Reshaping a nanobody against proteinase inhibitor I78

The starting design is a nanobody that sits against proteinase inhibitor I78 from Pseudogymnoascus, using all three binding loops (CDR1, CDR2 and CDR3) and a little of its framework.

Target sequence: MPLVAPQISGDVVPQTQDWTNRLMGKTIGDENSVTTFAMSDLPENTRIIPEGQPAALDFQENRLNVHLGKDGTVRQVTQG

Starting nanobody: QVQLQESGGGLVQAGGSLRLSCAASGYTGPPYITAWYRQAPGKEREFVAAIQLGGQIDYADSVKGRFTISRDNAKNTVYLQMNSLKPEDTAVYYCAAWILRDDRLRQYWGQGTQVTVSS

Modelled complex:
Amino acid sequence: MPLVAPQISGDVVPQTQDWTNRLMGKTIGDENSVTTFAMSDLPENTRIIPEGQPAALDFQENRLNVHLGKDGTVRQVTQG
Amino acid sequence: QVQLQESGGGLVQAGGSLRLSCAASGYTGPPYITAWYRQAPGKEREFVAAIQLGGQIDYADSVKGRFTISRDNAKNTVYLQMNSLKPEDTAVYYCAAWILRDDRLRQYWGQGTQVTVSS
């Protein structure tokens, strides 16, 4: 089992640090590269949050939240 | 090239309704994210609502229960139904979209449409 790949489908994800390590500083795109994370590799319950979207959101236990900066890069990864 | 065109703005009395449309052209396929923002004179642009390809929808607290975002994929168009409008909803409303283009998720903006709510 990969150390940095959390179990998303139907399981509680114990650590957002693994997703943070995989996503931080990358853009979201079609294919994986050193600078890009493929959108198709995100969990089904992923929410992408552009800069400026309000923080008062509902909670979903197994949802990955991918926060983007103004430049389109991943700046924060949270769960909920 | 990718273009976003807003429509449906105008002058309406408080308590009334408007439906804004954001039509995307110059690209095949739906955007991953389409969002509405608004900017009133002298204020910063603020988030209103967003819809994502997987169906996730988010609203600003100030519009929850009054505004509804929806998508028609066949027309590549996103709608913002605005009900129970208030004078403080007066603003230029902008459509923004995040579209996969050239192996990147790229952000595009429309030109804006004026919504004016009179008391």

All structures and outcomes here are computed, and none has been checked by experiment. Numbering runs sequentially along each chain and follows no antibody scheme. Replaced residues always belong to the binder, and the partners they touch to the target.

In CDR1, Tyr32 rests on the target's helical Met39, and Ile33 on Ile48 and Pro50. Framework Phe47 covers Gln53 and Pro54. In CDR2, Gln52 hydrogen-bonds to the Ile48 backbone, Gln56 meets Arg47 and Arg63, and Asp58 forms a salt bridge with Arg47. CDR3 lays Trp98 on Pro50 and runs alongside target residues 28 to 30. This design is the first baseline, and a variant takes its place only by improving on it.

The first variant puts leucine in place of Arg104, a CDR3 residue that grazes Thr27, Ile28 and Gly29. Predicted affinity hardly moves, so arginine stays. Leucine skims the same residues and Thr36, suggesting a peripheral position.

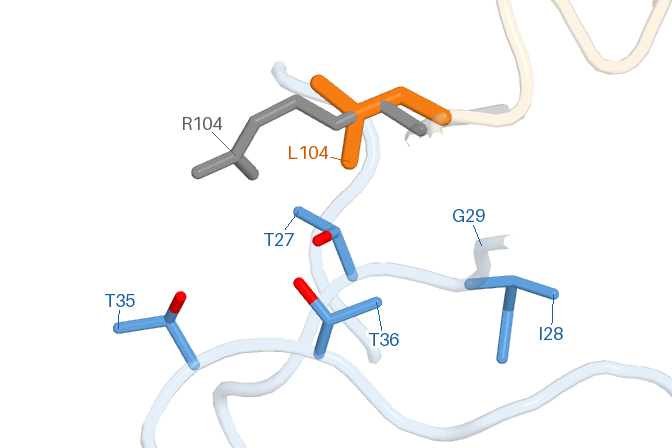
Leucine (orange) in place of Arg104 (gray), with target Thr27, Ile28, Gly29 and Thr36 (blue). Dashes in these pictures mark polar contacts in a single prediction; only those that persist from model to model count as bonds in the text.

Next, phenylalanine stands in place of Leu100, glutamate of Asp103 and tyrosine of Leu105, all in CDR3. Leu100 touches Gly29, Asp30 and Met39, Asp103 lies near Asp30, and Leu105 contacts Ile28 and Met39. Predicted affinity falls. The variant cannot be placed reliably; the rings may crowd spaces that suit leucine, while glutamate keeps a negative charge beside Asp30.

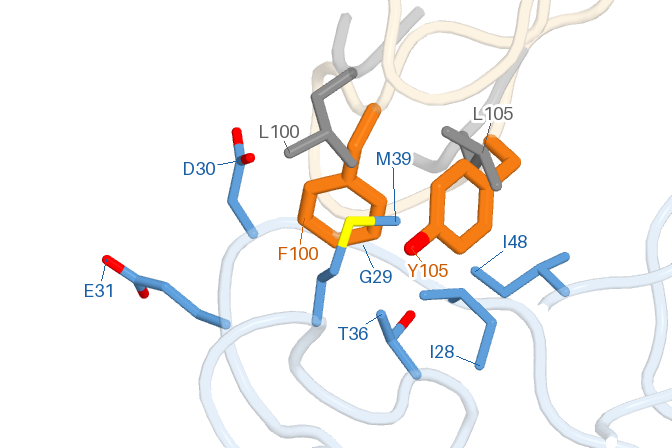
Tyrosine in place of Leu105 and phenylalanine of Leu100, overlaid on the earlier pose near target Ile28, Asp30 and Met39.

Leucine in place of Gln52 changes the CDR2 residue that lies against Ile48 and bonds to its backbone. This lowers predicted affinity and leaves the pose uncertain. Leucine's side chain cannot hydrogen-bond to the target strand, a likely reason for the loss.

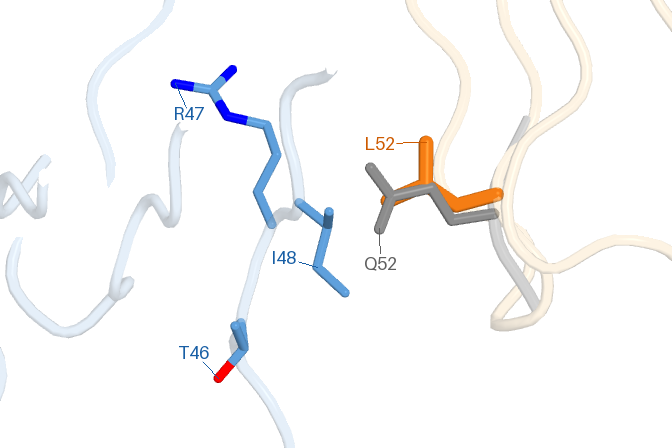
Leucine in place of Gln52, with target Thr46, Arg47 and Ile48.

Another variant has tryptophan in place of Tyr32, lysine of Asp58 and phenylalanine of Asp103, residues that face Met39, Arg47 and Asp30 respectively. Predicted affinity drops, and no dependable arrangement emerges. Lysine would turn the attraction to Arg47 into repulsion, though the other replacements may share the blame.

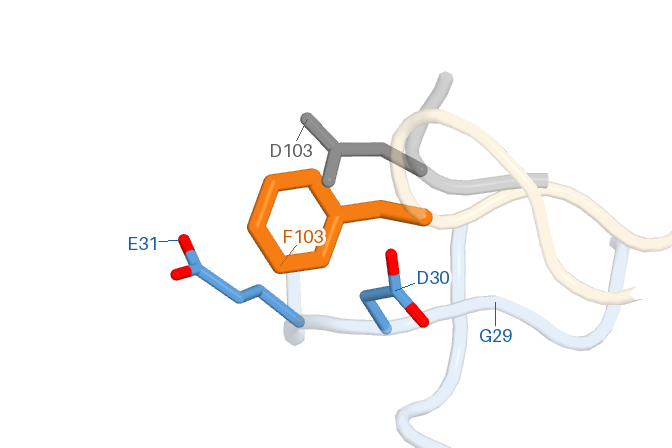
Phenylalanine in place of Asp103, overlaid on the earlier pose near target Gly29, Asp30 and Glu31.

Leucine in place of Ile33 comes with methionine in place of Tyr59 and tyrosine of Arg104. Ile33 sits on Ile48 and Pro50, Tyr59 in CDR2 has no lasting partner, and Arg104 only brushes the target. The result is a fall in predicted affinity. Without a trustworthy pose, contacts cannot explain it.

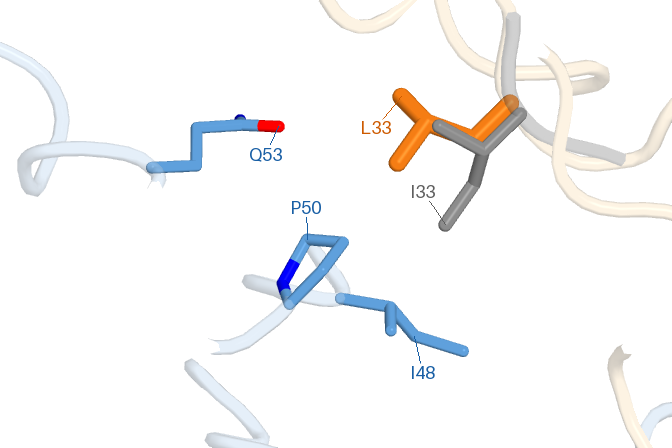
Leucine in place of Ile33, with target Ile48, Pro50 and Gln53.

Serine in place of Gln107 shortens a CDR3 residue with no regular target contact. Predicted affinity is essentially unchanged, and glutamine remains. Serine finds no partner either, which probably explains the indifference.

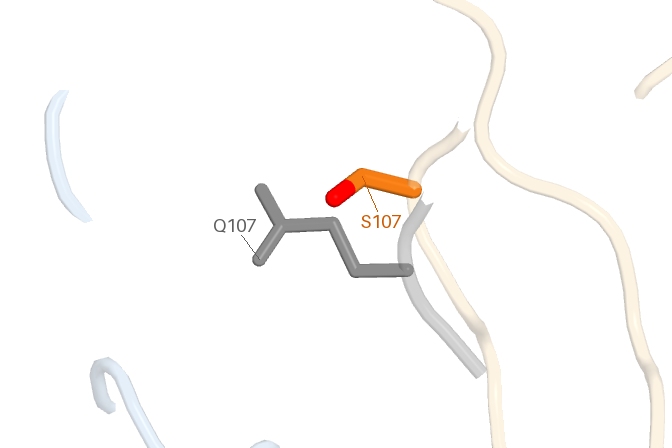
Serine in place of Gln107, with no target residue near enough to draw.

The next variant puts arginine in place of both Tyr32 and Tyr59, and tyrosine in place of Gln56. Tyr32 touches Met39, Tyr59 has no stable contact, and Gln56 leans on Arg47 while bonding to Arg63. Predicted affinity rises, and all three replacements enter the baseline.

Arg32 keeps Met39, adds Ile48 and hydrogen-bonds to the Thr46 backbone, as suits a long nonpolar stem with a polar tip. Tyr56 lies against both target arginines and bonds to Asn45. Elsewhere, binder Tyr37 gains a hydrogen bond to Gln53, and binder Asp103 bonds to the backbone of Asp30 and Glu31. Positions 32 and 56 are plausible contributors, but this variant cannot separate them.

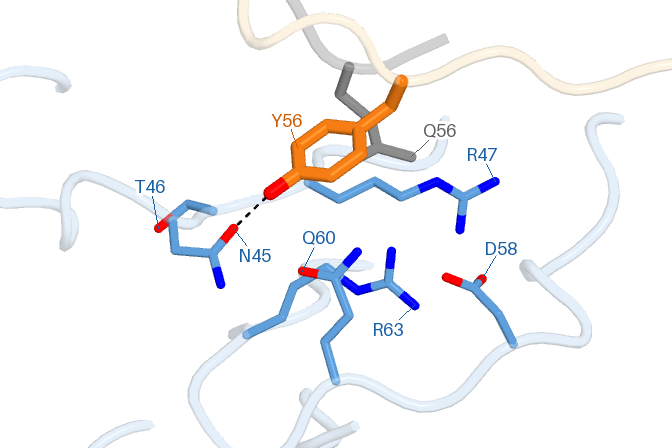
Tyrosine in place of Gln56, with target Asn45, Arg47 and Arg63.

On this baseline, tyrosine goes in place of Arg32, leucine of Ile33 and threonine of Asp103. The old CDR1 pair covers Met39, Thr46, Ile48 and Pro50, while Asp103 bonds to Asp30 and Glu31. Predicted affinity falls sharply. Thr103 still engages Asp30, but Tyr32 retains only Ile48, Leu33 only Pro50, and binder Leu100 leaves Met39. Thinner coverage of this nonpolar surface may be responsible.

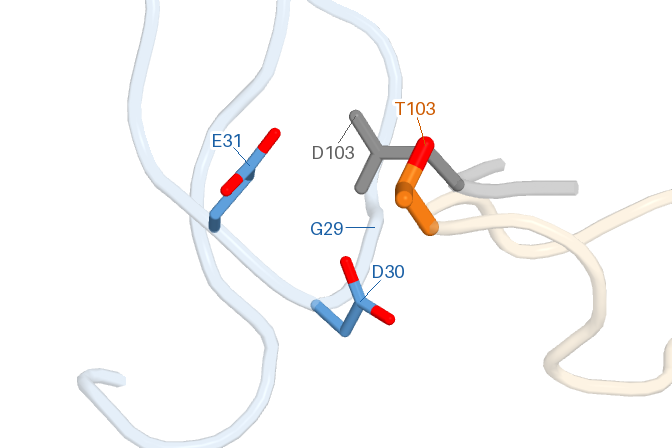
Threonine in place of Asp103, with target Gly29, Asp30 and Glu31.

Glutamate in place of Arg32, serine of Tyr56 and glycine of Asp103 alter residues bonded to Thr46, Asn45 and the Asp30 loop respectively. Together they bring predicted affinity down. Glu32 touches only Met39, Ser56 scarcely reaches Arg47, and Gly103 makes a backbone hydrogen bond with Asp30. The contacts lost at 32 and 56 offer a likely explanation.

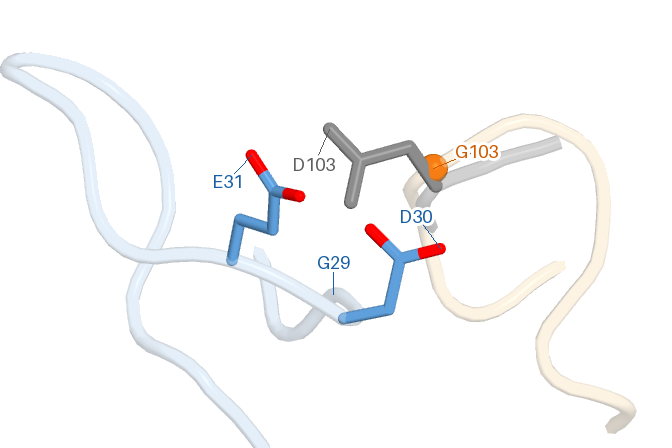
Glycine in place of Asp103, with target Gly29, Asp30 and Glu31.

Tryptophan now goes in place of Arg32, aspartate of Gln52 and glycine of Trp98. Arg32 and Gln52 bond to the target backbone, and Trp98 covers Pro50. A steep fall in predicted affinity follows, with no credible pose. Both backbone anchoring and nonpolar cover may have been lost.

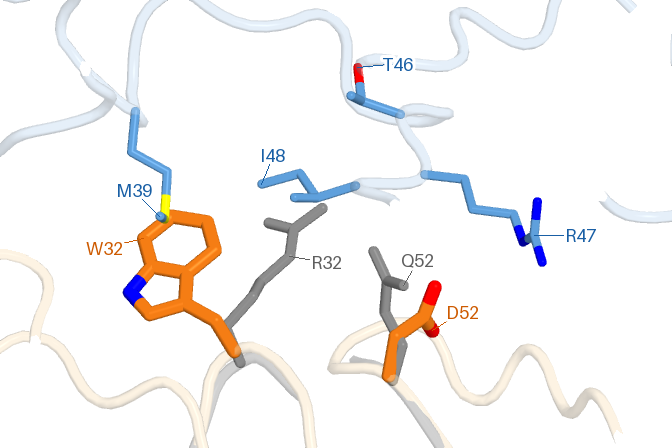
Tryptophan in place of Arg32 and aspartate of Gln52, overlaid on the earlier pose near target Met39, Thr46, Arg47 and Ile48.

Serine in place of Ala35, which just reaches Gln53 from CDR1, accompanies histidine in place of Tyr56, which meets Asn45, Arg47 and Arg63. Predicted affinity holds about level, and neither is kept. His56 preserves tyrosine's contacts, while Ser35 bonds to Gln53 and binder Tyr37 stops doing so, apparently an even trade.

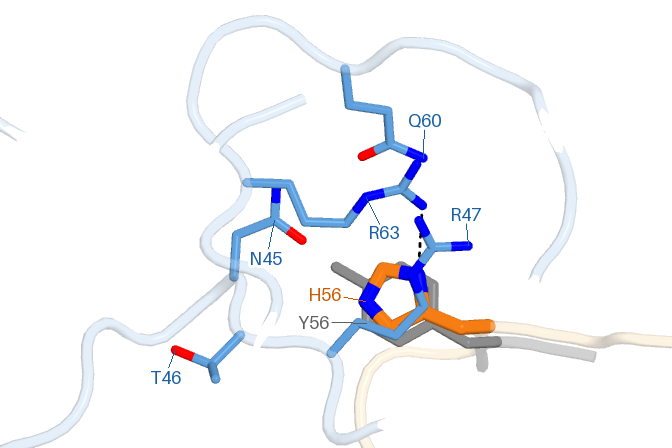
Histidine in place of Tyr56, with target Asn45, Arg47 and Arg63.

Arginine in place of Gln52 changes a residue that rests on Arg47 and Ile48 and bonds to the latter's backbone. Predicted affinity plunges, and the binder's placement becomes uncertain. Since leucine also did poorly, the site probably needs glutamine's size and neutral amide; a positive charge near Arg47 may add a penalty.

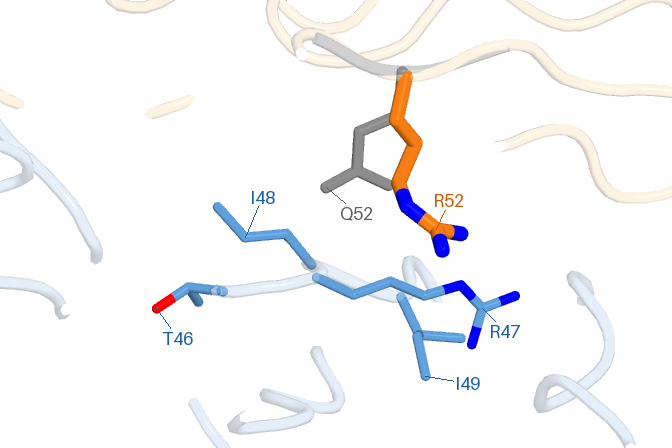
Arginine in place of Gln52, overlaid on the earlier pose near target Thr46, Arg47 and Ile48.

Glycine in place of Asp103 is now tried alone. The aspartate bonds to the backbone of Asp30 and Glu31, close to Asp30's negative charge. Predicted affinity rises, and Gly103 joins the baseline. Glycine bonds to Asp30 backbone to backbone, so relief from repulsion seems to outweigh the lost bond to Glu31. The same replacement appeared earlier in a losing combination, showing how companions can hide a useful change.

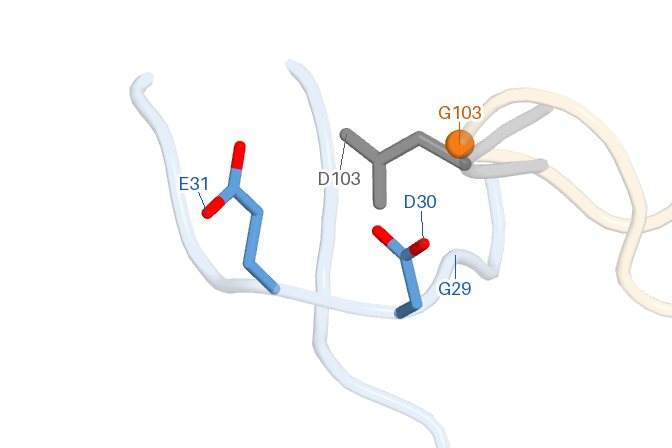
Glycine in place of Asp103, beside target Gly29, Asp30 and Glu31.

Phenylalanine in place of Arg32, tyrosine of Ile33 and leucine of Gln52 change three residues that all meet Ile48. Predicted affinity falls a long way. The binder shifts: Phe32 reaches Leu42, Tyr33 takes over the bond to the Ile48 backbone, and Leu52 moves to Asn45 and Thr46, while binder Tyr56 loses its bond to Asn45. The new contacts apparently cannot make up for the disturbed polar network.

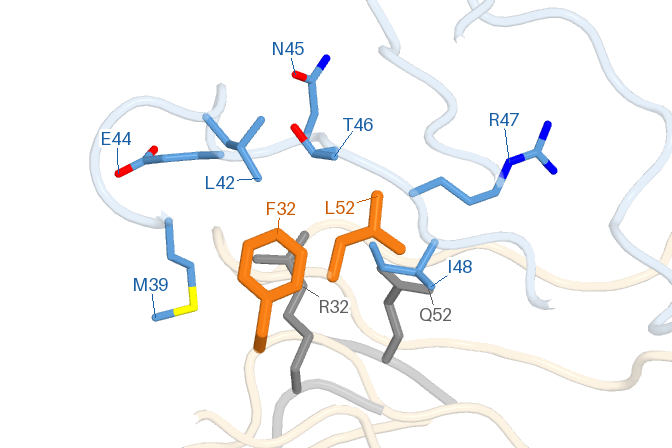
Phenylalanine in place of Arg32 and leucine of Gln52, with target Met39, Leu42, Asn45, Thr46 and Ile48.

Another variant carries valine in place of Gln52, leucine of Tyr56 and tyrosine of Leu100. The first two old residues bond to Ile48 and Asn45, and Leu100 touches Gly29, Asp30 and Met39. Predicted affinity drops heavily, and the pose is unresolved. Removing polar groups from CDR2 is one possible cause, and crowding at 100 another.

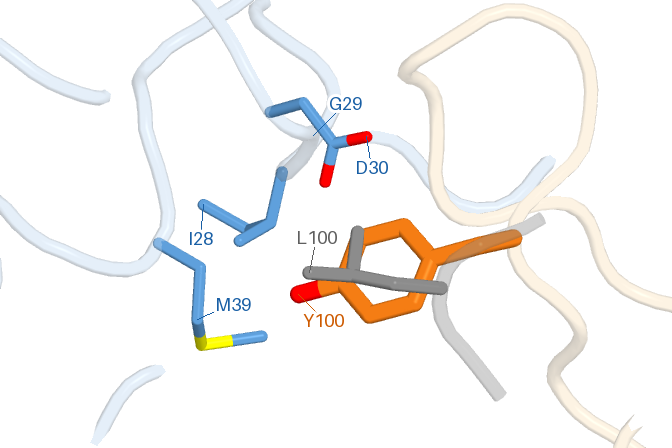
Tyrosine in place of Leu100, with target Gly29, Asp30 and Met39.

Tyrosine in place of Arg32 restores the starting residue where arginine touches Ile48 and bonds to the Thr46 backbone. Predicted affinity declines. Tyrosine rests on Met39 and Ile48 but lacks the hydrogen bond, so this single replacement suggests that arginine's polar tip matters.

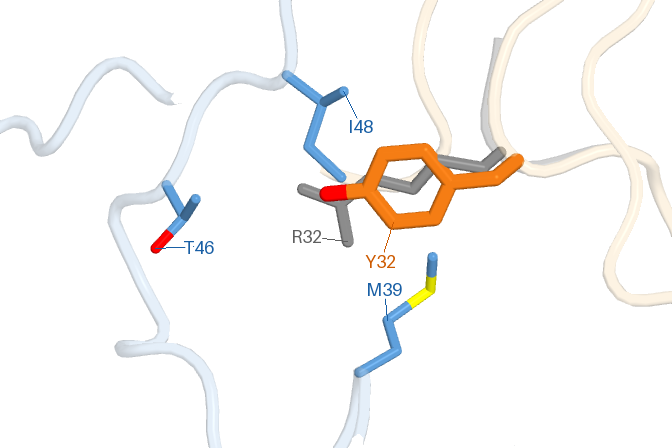
Tyrosine in place of Arg32, with target Met39, Thr46 and Ile48.

Glutamate in place of Tyr56 is paired with methionine in place of Trp98. The tyrosine meets Asn45, Arg47 and Arg63, and the tryptophan covers Pro50. Predicted affinity climbs, and both pass into the baseline. Glu56 forms salt bridges with Arg47 and Arg63, while flexible Met98 reaches Leu68 as well as Pro50. Either gain could explain the result, which comes even though binder Glu56 and Asp58 now lie near the target's own Asp58.

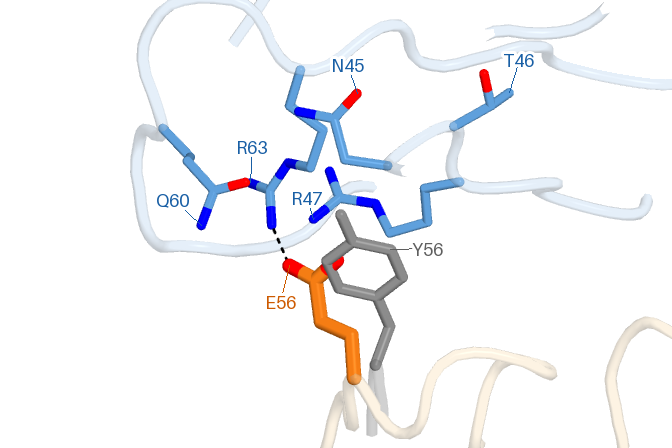
Glutamate in place of Tyr56, with target Asn45, Arg47 and Arg63.

Methionine then stands in place of Arg32, threonine of Asp58 and histidine of Arg104. Arg32 meets Met39, Thr46 and Ile48, binder Asp58 engages Arg47, Gln53 and Ala56, and Arg104 remains peripheral. The fall in predicted affinity is large. Met32 keeps the nonpolar contacts without the Thr46 bond, Thr58 only grazes Arg47, and His104 stays marginal. Binder Glu56 also loses its bridge to Arg47. Leaving that arginine without an acidic partner may compound the loss at 32.

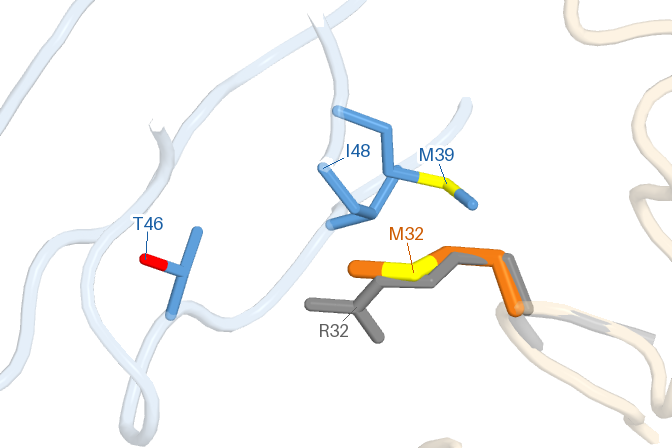
Methionine in place of Arg32, with target Met39, Thr46 and Ile48.

Histidine in place of Gly103 adds a side chain where only the backbone bonds to Asp30. Predicted affinity stays about the same, so glycine is retained. Histidine keeps that bond and adds further hydrogen bonding and contact with Asp30, but binder Glu56 loses its bridge to Arg47. These changes may cancel.

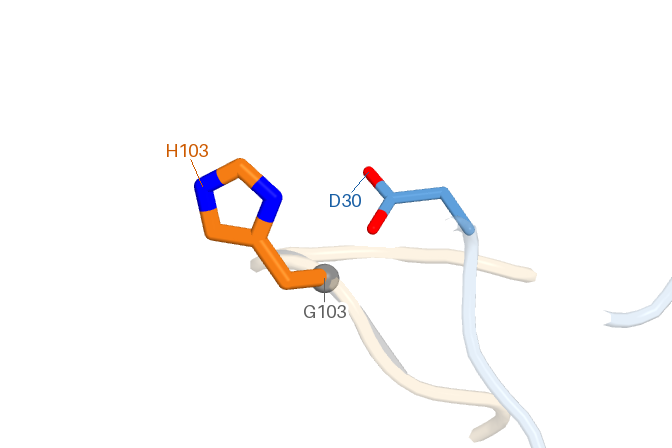
Histidine in place of Gly103, with target Asp30.

The best design overall carries Arg32, Glu56, Arg59, Met98 and Gly103. Its predicted affinity is far above that of the start, although its modelled interface is only moderately certain.

Final nanobody: QVQLQESGGGLVQAGGSLRLSCAASGYTGPPRITAWYRQAPGKEREFVAAIQLGGEIDRADSVKGRFTISRDNAKNTVYLQMNSLKPEDTAVYYCAAMILRDGRLRQYWGQGTQVTVSS

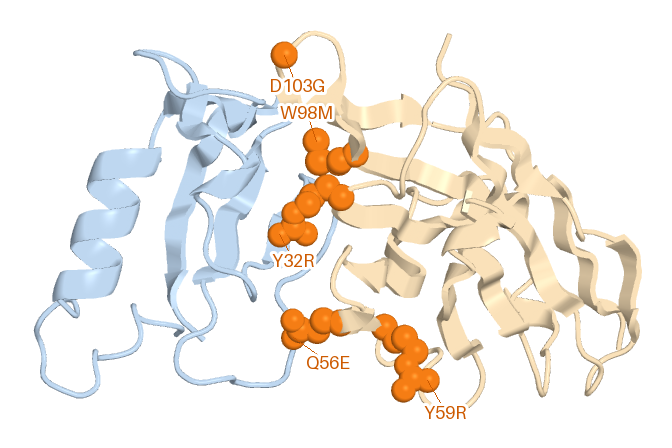
The whole final complex, with the target pale blue, the binder pale orange and side chains that differ from the start as orange spheres.

The predictions favor a binder that hydrogen-bonds to the target backbone at Thr46 and Ile48. Binder Arg32 and Gln52 do this, and every single replacement tried at either lowers predicted affinity. Target Arg47 and Arg63 appear to suit acidic residues at binder positions 56 and 58. The surrounding surface is covered by nonpolar binder residues Ile33, Phe47, Met98, Leu100 and Leu105, the last also pairing its backbone with Ile28. These acidic and nonpolar preferences are less certain, because they rest on contacts and combined replacements.

At binder position 103, the predictions favor an uncharged residue whose backbone can meet Asp30, with glycine and histidine about equal. Positions 104 and 107 tolerate the single replacements tried, and Arg59 is carried along with no demonstrated role. The changes to avoid are a negative charge beside target Asp30, the loss of acidic partners for target Arg47, and nonpolar bulk gained at the expense of hydrogen bonds to the target backbone.